# Single-residue swaps in a minibinder against phosphoribosyl-AMP cyclohydrolase

The surface covered by the binder on this bacterial phosphoribosyl-AMP cyclohydrolase ran from a proline-rich stretch near the N-terminus, past the end of a helix, to a region of strands and their adjoining loops. All structures and binding outcomes described here were computed, and none was measured.

Target sequence: MSRPTPRTPSPPPSSLDPAVAGRLKRNADGLVAAVAQQYDTGEVLMLGWMDDEALHRTLTTGRCTYWSRSRGEYWVKGDTSGHFQWVKSVALDCDGDTVLVKVDQVGAACHTGDRTCFDSGQLALDG

Starting design: GRKYLTESDIRWIKWLEAQFQKDLKVILEYGKKEGMSAEEVKRQQDKALIPYENALNLVYAKVQ

The starting design was a helical minibinder of 64 residues that could not be placed on the target with confidence. A script chose swaps in the binder, and each variant was made from and compared with the working design, meaning the best obtained up to that point.

## 1. Trp15→Thr

The Trp15→Thr variant, altered in the binder's first helix, showed a loss of predicted affinity. Neither it nor the starting design had a reliable placement, so contacts could not explain the result. Threonine is small and β-branched, and it may have cost both aromatic surface and helix stability.

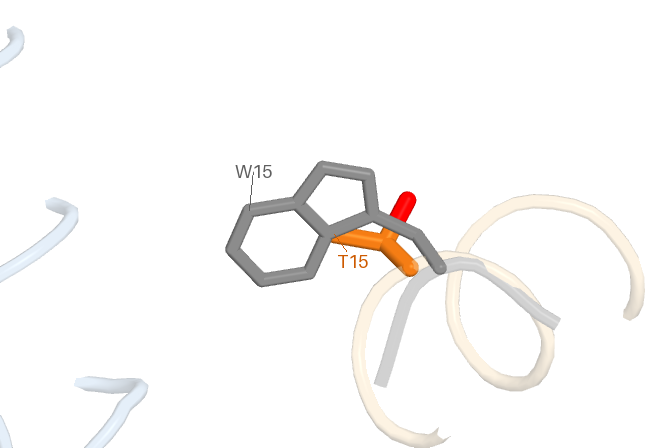
Trp15→Thr with the old binder laid onto the new pose, the old side chain gray and the new one orange; target residues, otherwise blue, were too distant to be drawn. These views use one predicted model apiece and draw its polar contacts as dashes; the text goes by what most predictions agree on, which may be fewer bonds.

## 2. Ala55→Ser

Against the working design, the Ala55→Ser variant roughly tied on predicted affinity and was not kept. The swap added a hydroxyl to a small side chain in the second helix, but the binder's position on the target remained uncertain.

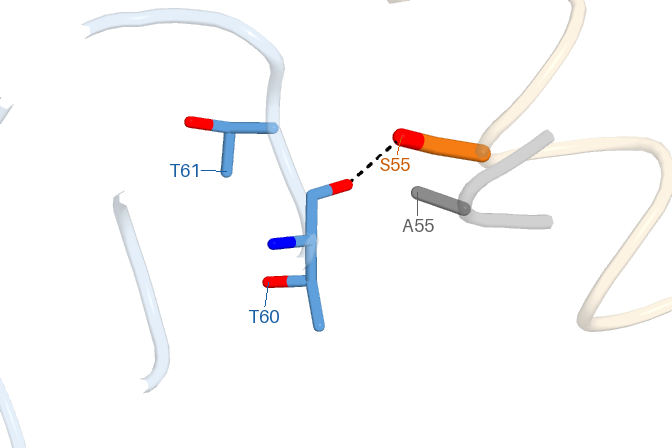
Ala55→Ser with target residues Thr60 and Thr61.

## 3. Asp23→Asn

Asp23→Asn, in the first helix, appeared inconsequential for predicted binding and was set aside. Asparagine preserved the shape of aspartate while removing its charge. With neither design docked reliably, the tie said little about the value of that charge in a formed interface.

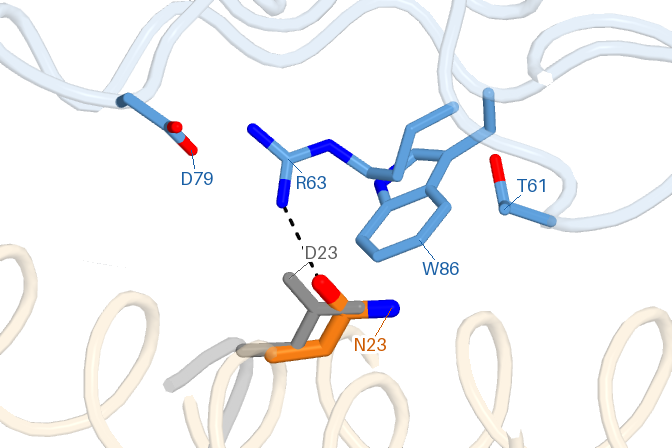
Asp23→Asn with target residues Thr61, Arg63, Asp79 and Trp86.

## 4. Ile27→Val

Ile27→Val left a binder predicted to be about equally good, and the working design stood. This first-helix side chain lost a carbon but stayed hydrophobic and β-branched. No dependable contacts could be assigned before or after.

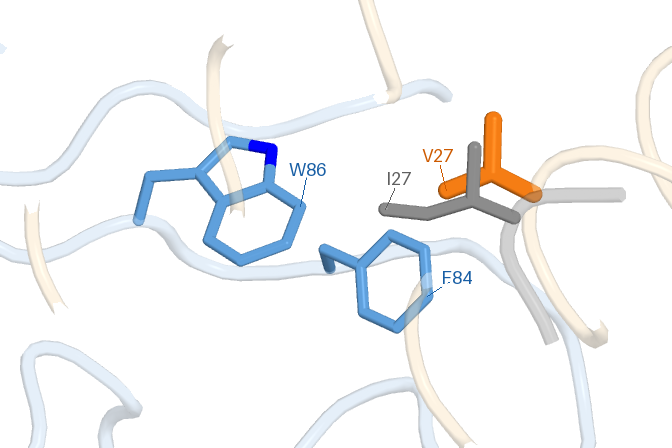
Ile27→Val with target residues Phe84 and Trp86.

## 5. Val26→Thr

The Val26→Thr variant came out near parity in predicted affinity and was not retained. Exchanging a methyl for a hydroxyl made this first-helix site more polar at similar size, while the binding mode stayed unresolved.

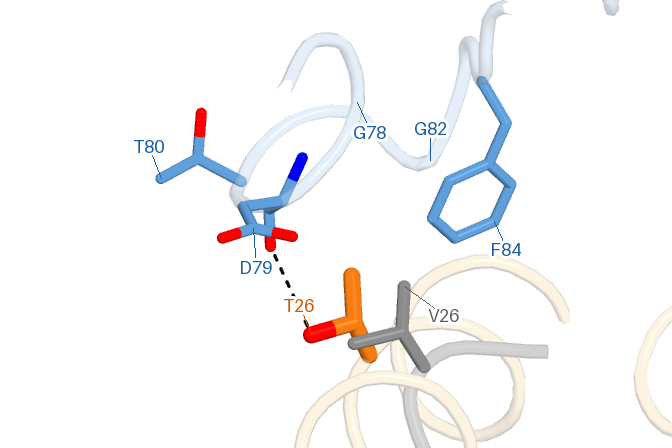
Val26→Thr with target residues Gly78, Asp79, Thr80, Gly82 and Phe84.

## 6. Ile27→Trp

Compared with the working design, the Ile27→Trp variant lost on predicted affinity. There were again no trustworthy contacts to compare. Since valine had been tolerated here, the bulk of the indole ring was a plausible cause.

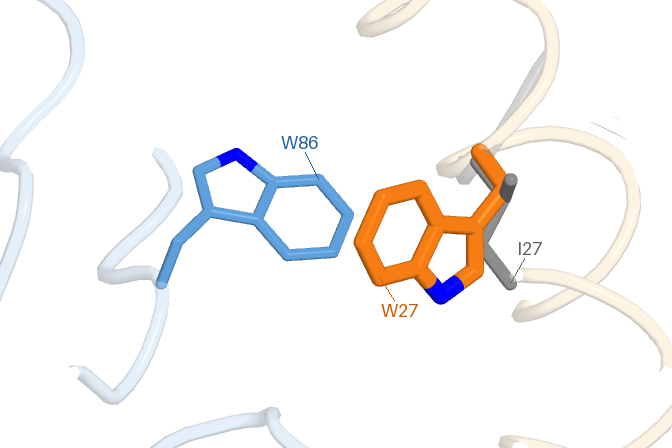
Ile27→Trp with target residue Trp86, the old binder laid onto the new pose.

## 7. Trp15→Tyr

Trp15→Tyr appeared highly beneficial to predicted binding, and the variant became the working design. The binder now took up a well-defined position, with its Tyr15 lying against target Arg57.

Tyrosine retains a flat aromatic face, well suited to an arginine side chain, but is smaller than tryptophan and ends in a hydroxyl. Together with the loss for threonine, this suggested that the site favored a ring of moderate size. Why tryptophan served less well was unclear, because its contacts had never been defined.

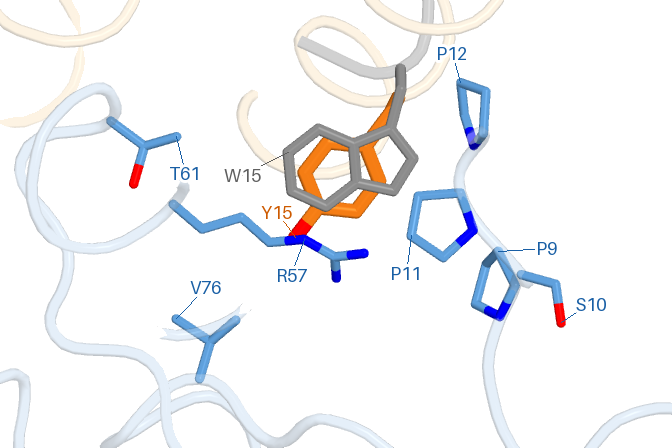
Trp15→Tyr with target residues Pro9 to Pro12, Arg57, Thr61 and Val76.

## 8. Arg11→Lys

Arg11→Lys, made on the design carrying Tyr15, left the binder about as strong in the predictions and was not adopted. Neither side chain made persistent contact with the target from this first-helix position, and both were long and positively charged, which probably explained the tolerance.

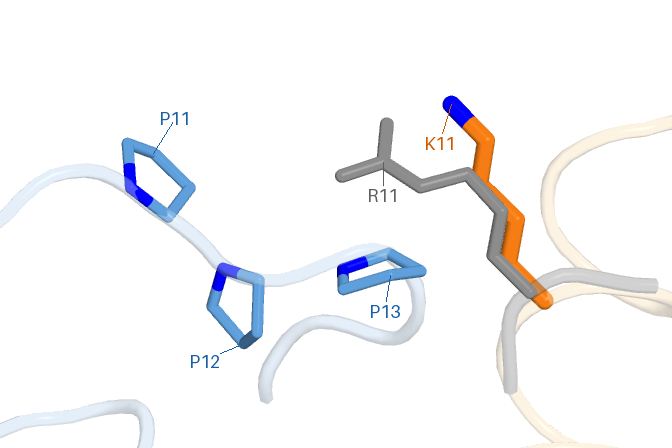
Arg11→Lys with target residues Pro11, Pro12 and Pro13.

## 9. Lys47→Gln

The Lys47→Gln variant suffered a large loss of predicted affinity. From the second helix, binder Lys47 had rested against target Trp86 and formed a salt bridge with target Asp104. Glutamine preserved the tryptophan contact but, being neutral, could not supply the ion pair.

Elsewhere, binder Pro51 came against target Gly62, and binder Asp23 parted from target Phe84. The missing salt bridge was the likeliest cause of the decline, although these shifts may have contributed.

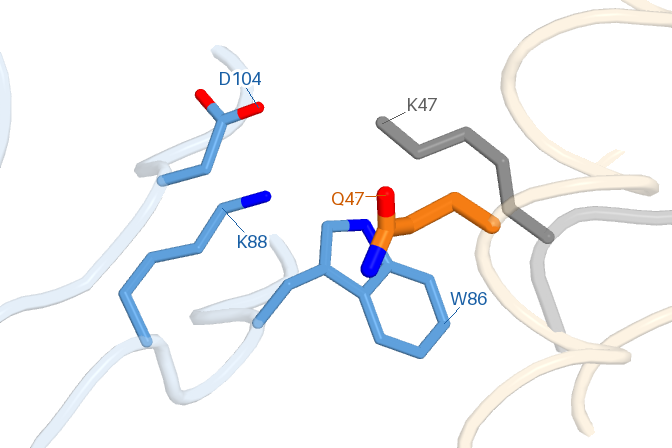
Lys47→Gln with target residues Trp86, Lys88 and Asp104.

## 10. Trp12→Tyr

Against the working design, the Trp12→Tyr variant fell behind on predicted affinity. Binder Trp12, in the first helix, had lain across target His56, Arg57 and Thr61. Tyrosine kept only the packing against His56, while adding a hydrogen bond to target Thr60.

The changes spread along the interface. Binder Asp23 exchanged target Phe84 for target Arg63, binder Pro51 met target Thr61 and Gly62, and binder Lys47 lost its salt bridge to target Asp104. The new contacts apparently did not compensate for the smaller ring and the broken ion pair.

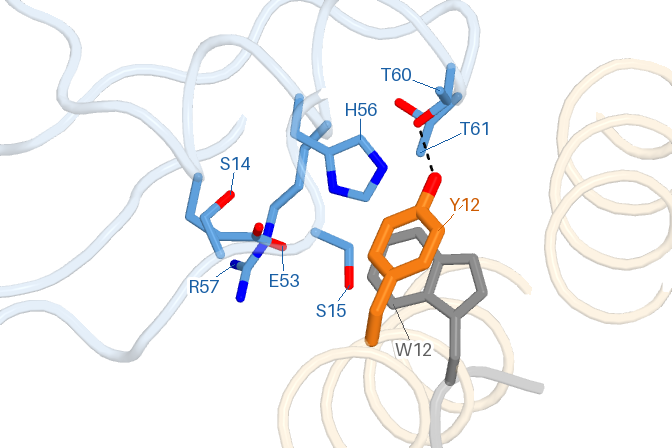
Trp12→Tyr with target residues including His56, Arg57, Thr60 and Thr61.

## 11. Arg11→Phe

Arg11→Phe appeared detrimental to predicted binding. Phenylalanine reached target Pro13, whereas arginine had lacked a lasting partner, so the contacts did not account for the loss. Given the tolerance of lysine, this probably exposed position may have preferred a flexible, charged side chain to a hydrophobic ring.

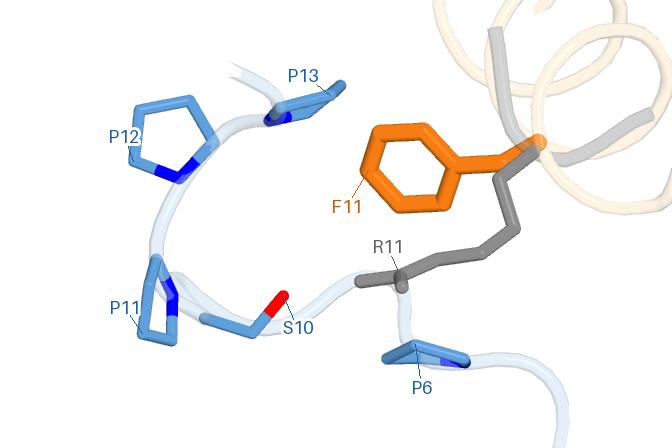
Arg11→Phe with target residues Pro6 and Ser10 to Pro13.

## 12. Lys47→Ile

Lys47→Ile left a binder predicted to be much weaker. Lysine's contacts with target Trp86 and Asp104 gave way to a complex with no reliable arrangement. Isoleucine is shorter, branched and uncharged. As polar and hydrophobic replacements had both fared badly, the site seemed to need a positive charge at the end of a long chain.

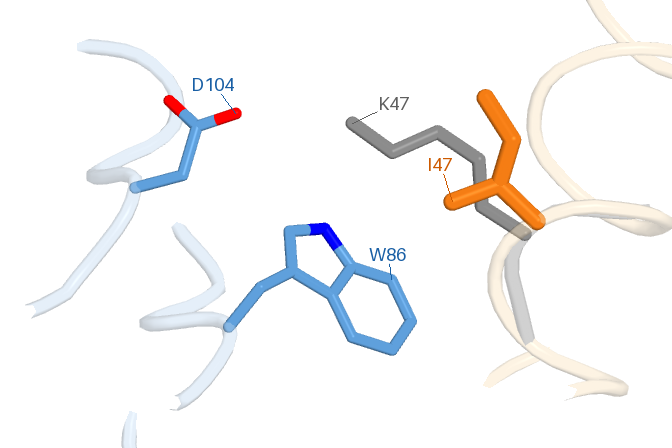
Lys47→Ile with target residues Trp86 and Asp104, the variant laid onto the earlier design's pose.

## 13. Tyr30→Trp

The Tyr30→Trp variant showed a steep drop in predicted affinity. Binder Tyr30, late in the first helix, had fitted against target Gly82, His83 and Val106, but with tryptophan the binder could no longer be placed confidently. Glycine lets a ring approach the backbone closely, and such a site may have had no room for the larger indole.

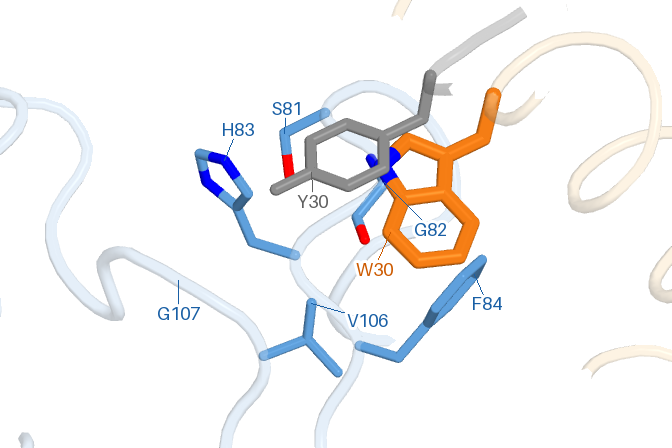
Tyr30→Trp with target residues Ser81 to Phe84, Val106 and Gly107.

## 14. Tyr30→Phe

Set against the working design, the Tyr30→Phe variant was about level on predicted affinity, and tyrosine was retained. Phenylalanine made the same contacts with target Gly82, His83 and Val106. The hydroxyl therefore seemed dispensable, with the six-membered ring providing the fit.

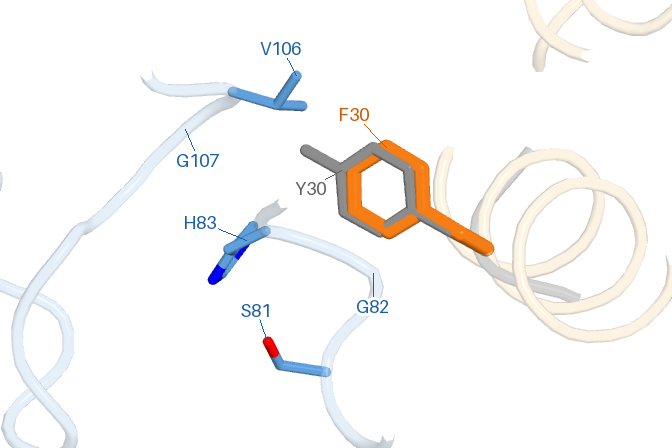
Tyr30→Phe with target residues Ser81, Gly82, His83, Val106 and Gly107.

## 15. Trp12→Leu

Trp12→Leu appeared severely detrimental to modelled binding. Where tryptophan had covered target His56, Arg57 and Thr61, leucine yielded no dependable placement. Hydrophobicity alone seemed insufficient, and the milder loss with tyrosine pointed to a need for a broad, flat surface.

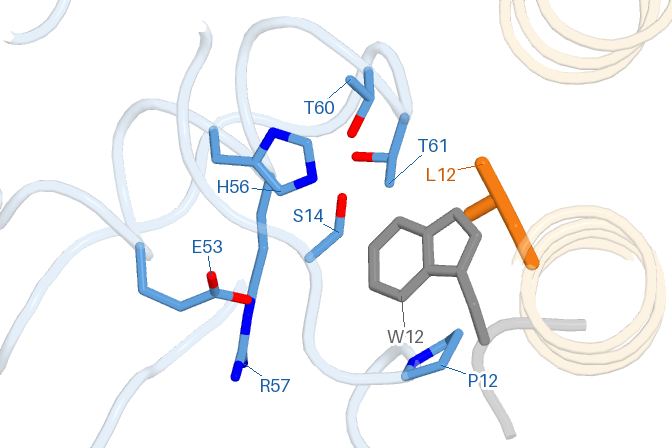
Trp12→Leu with target residues including Pro12, His56, Arg57 and Thr61.

## 16. Ala48→Leu

Ala48→Leu made the design a far weaker binder in the predictions. Alanine, in the second helix, had only grazed target Trp86, and with leucine the binding mode became uncertain. That light contact may have marked a tight space, in which a longer side chain would hold the helix away from the target.

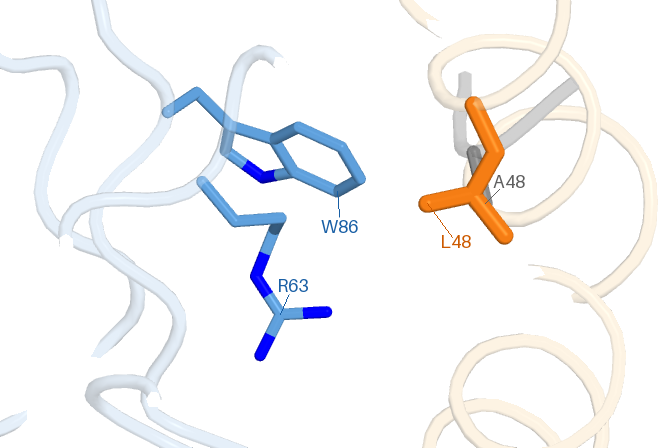
Ala48→Leu with target residues Arg63 and Trp86.

## 17. Gln19→Glu

The Gln19→Glu variant brought a large loss of predicted affinity. Binder Gln19, midway along the first helix, had touched target Val76 and hydrogen-bonded to target Asp79, whereas the variant could not be positioned reliably. Glutamate has nearly the same shape but replaces a hydrogen-bond donor with a negative charge, which probably turned an attraction to the aspartate into repulsion.

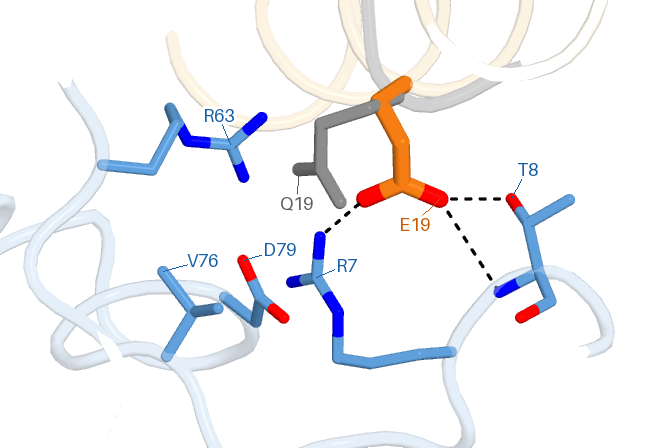
Gln19→Glu with target residues Arg7, Thr8, Arg63, Val76 and Asp79.

## 18. Trp12→Arg

Against the working design, the Trp12→Arg variant lost heavily on predicted affinity. No well-defined interface replaced tryptophan's packing against target His56, Arg57 and Thr61. Arginine lacks the broad, rigid ring system, and its charge may also have been unfavorable near target Arg57.

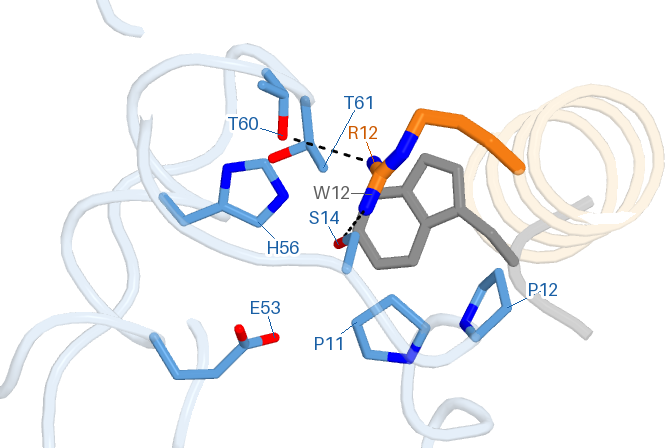
Trp12→Arg with target residues including Pro11, Pro12, Glu53, His56 and Thr61.

## 19. Pro51→Asn

Pro51→Asn appeared strongly beneficial to predicted binding and was carried forward. Proline, within the second helix, had contacted only target Trp86. Asparagine kept that contact, settled against target Gly62 and formed a hydrogen bond to the backbone of target Thr61. Binder Ala55 also reached target Thr61, while binder Trp12 left target Arg57 and gained target Pro11 and Pro12.

An amide side chain is well suited to pairing with exposed loop backbone. Removing proline, which cannot donate a helical hydrogen bond, may also have made the helix more regular. The swap did not separate these possible contributions.

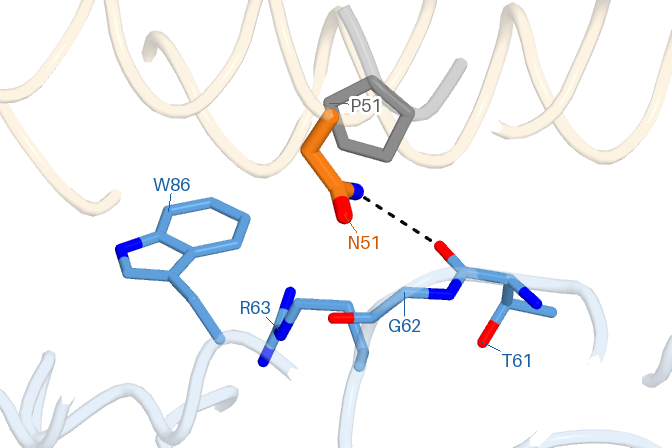
Pro51→Asn with target residues Thr61, Gly62, Arg63 and Trp86.

## The final design and its interface

The best design overall carried Trp15→Tyr and Pro51→Asn. It was predicted to bind far better than the starting design, and its interface was modelled with confidence.

Final design: GRKYLTESDIRWIKYLEAQFQKDLKVILEYGKKEGMSAEEVKRQQDKALINYENALNLVYAKVQ

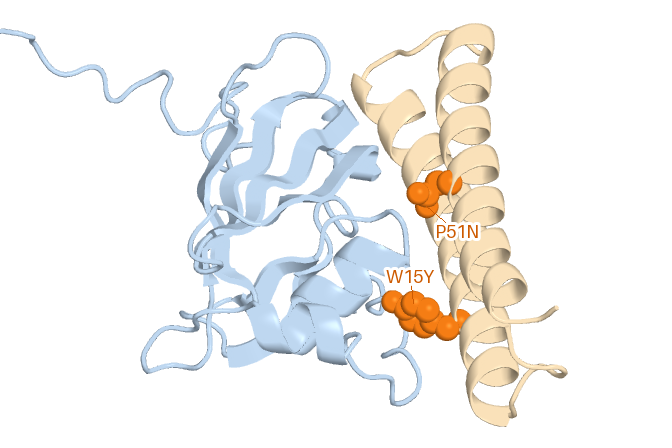
The whole final complex, with the target pale blue, the binder pale orange and the changed binder side chains, Tyr15 and Asn51, as orange spheres.

At one end of the interface, the predictions favored particular aromatic residues on the binder's first helix. Binder Trp12 spanned target Pro11, Pro12, His56 and Thr61, and had outperformed tyrosine, leucine and arginine. Binder Tyr15, first seen against target Arg57, finally lay along target Thr8 to Pro11, consistent with the tendency of aromatic rings to stack on prolines.

In the middle, the modelled interface was more polar. Binder Gln19 and Asn51 both hydrogen-bonded to the backbone of target Thr61. Binder Lys22 formed a salt bridge with target Asp79, and binder Asp23 formed one with target Arg63 despite lying near the like charge of target Asp79. Binder Leu16 and Ala55 flanked target Thr61, and binder Leu58 met target Thr60. These salt bridges and flanking contacts were not tested by swaps in a well-defined complex.

At the other end, binder Val26 and Ile27 covered target Phe84, and binder Tyr30 sat against target Gly82, His83 and Val106. Binder Lys47, Ala48 and Asn51 gathered around target Trp86, with the lysine also pairing with target Asp104.

For a binder to this surface, the predictions thus favored tryptophan at position 12, tyrosine at 15, tyrosine or phenylalanine at 30, neutral amides at 19 and 51, a long cationic side chain at 47 and a small one at 48. They argued against added bulk at 27, 30 or 48, phenylalanine at 11, a negative charge at 19, a neutral residue at 47 and proline at 51.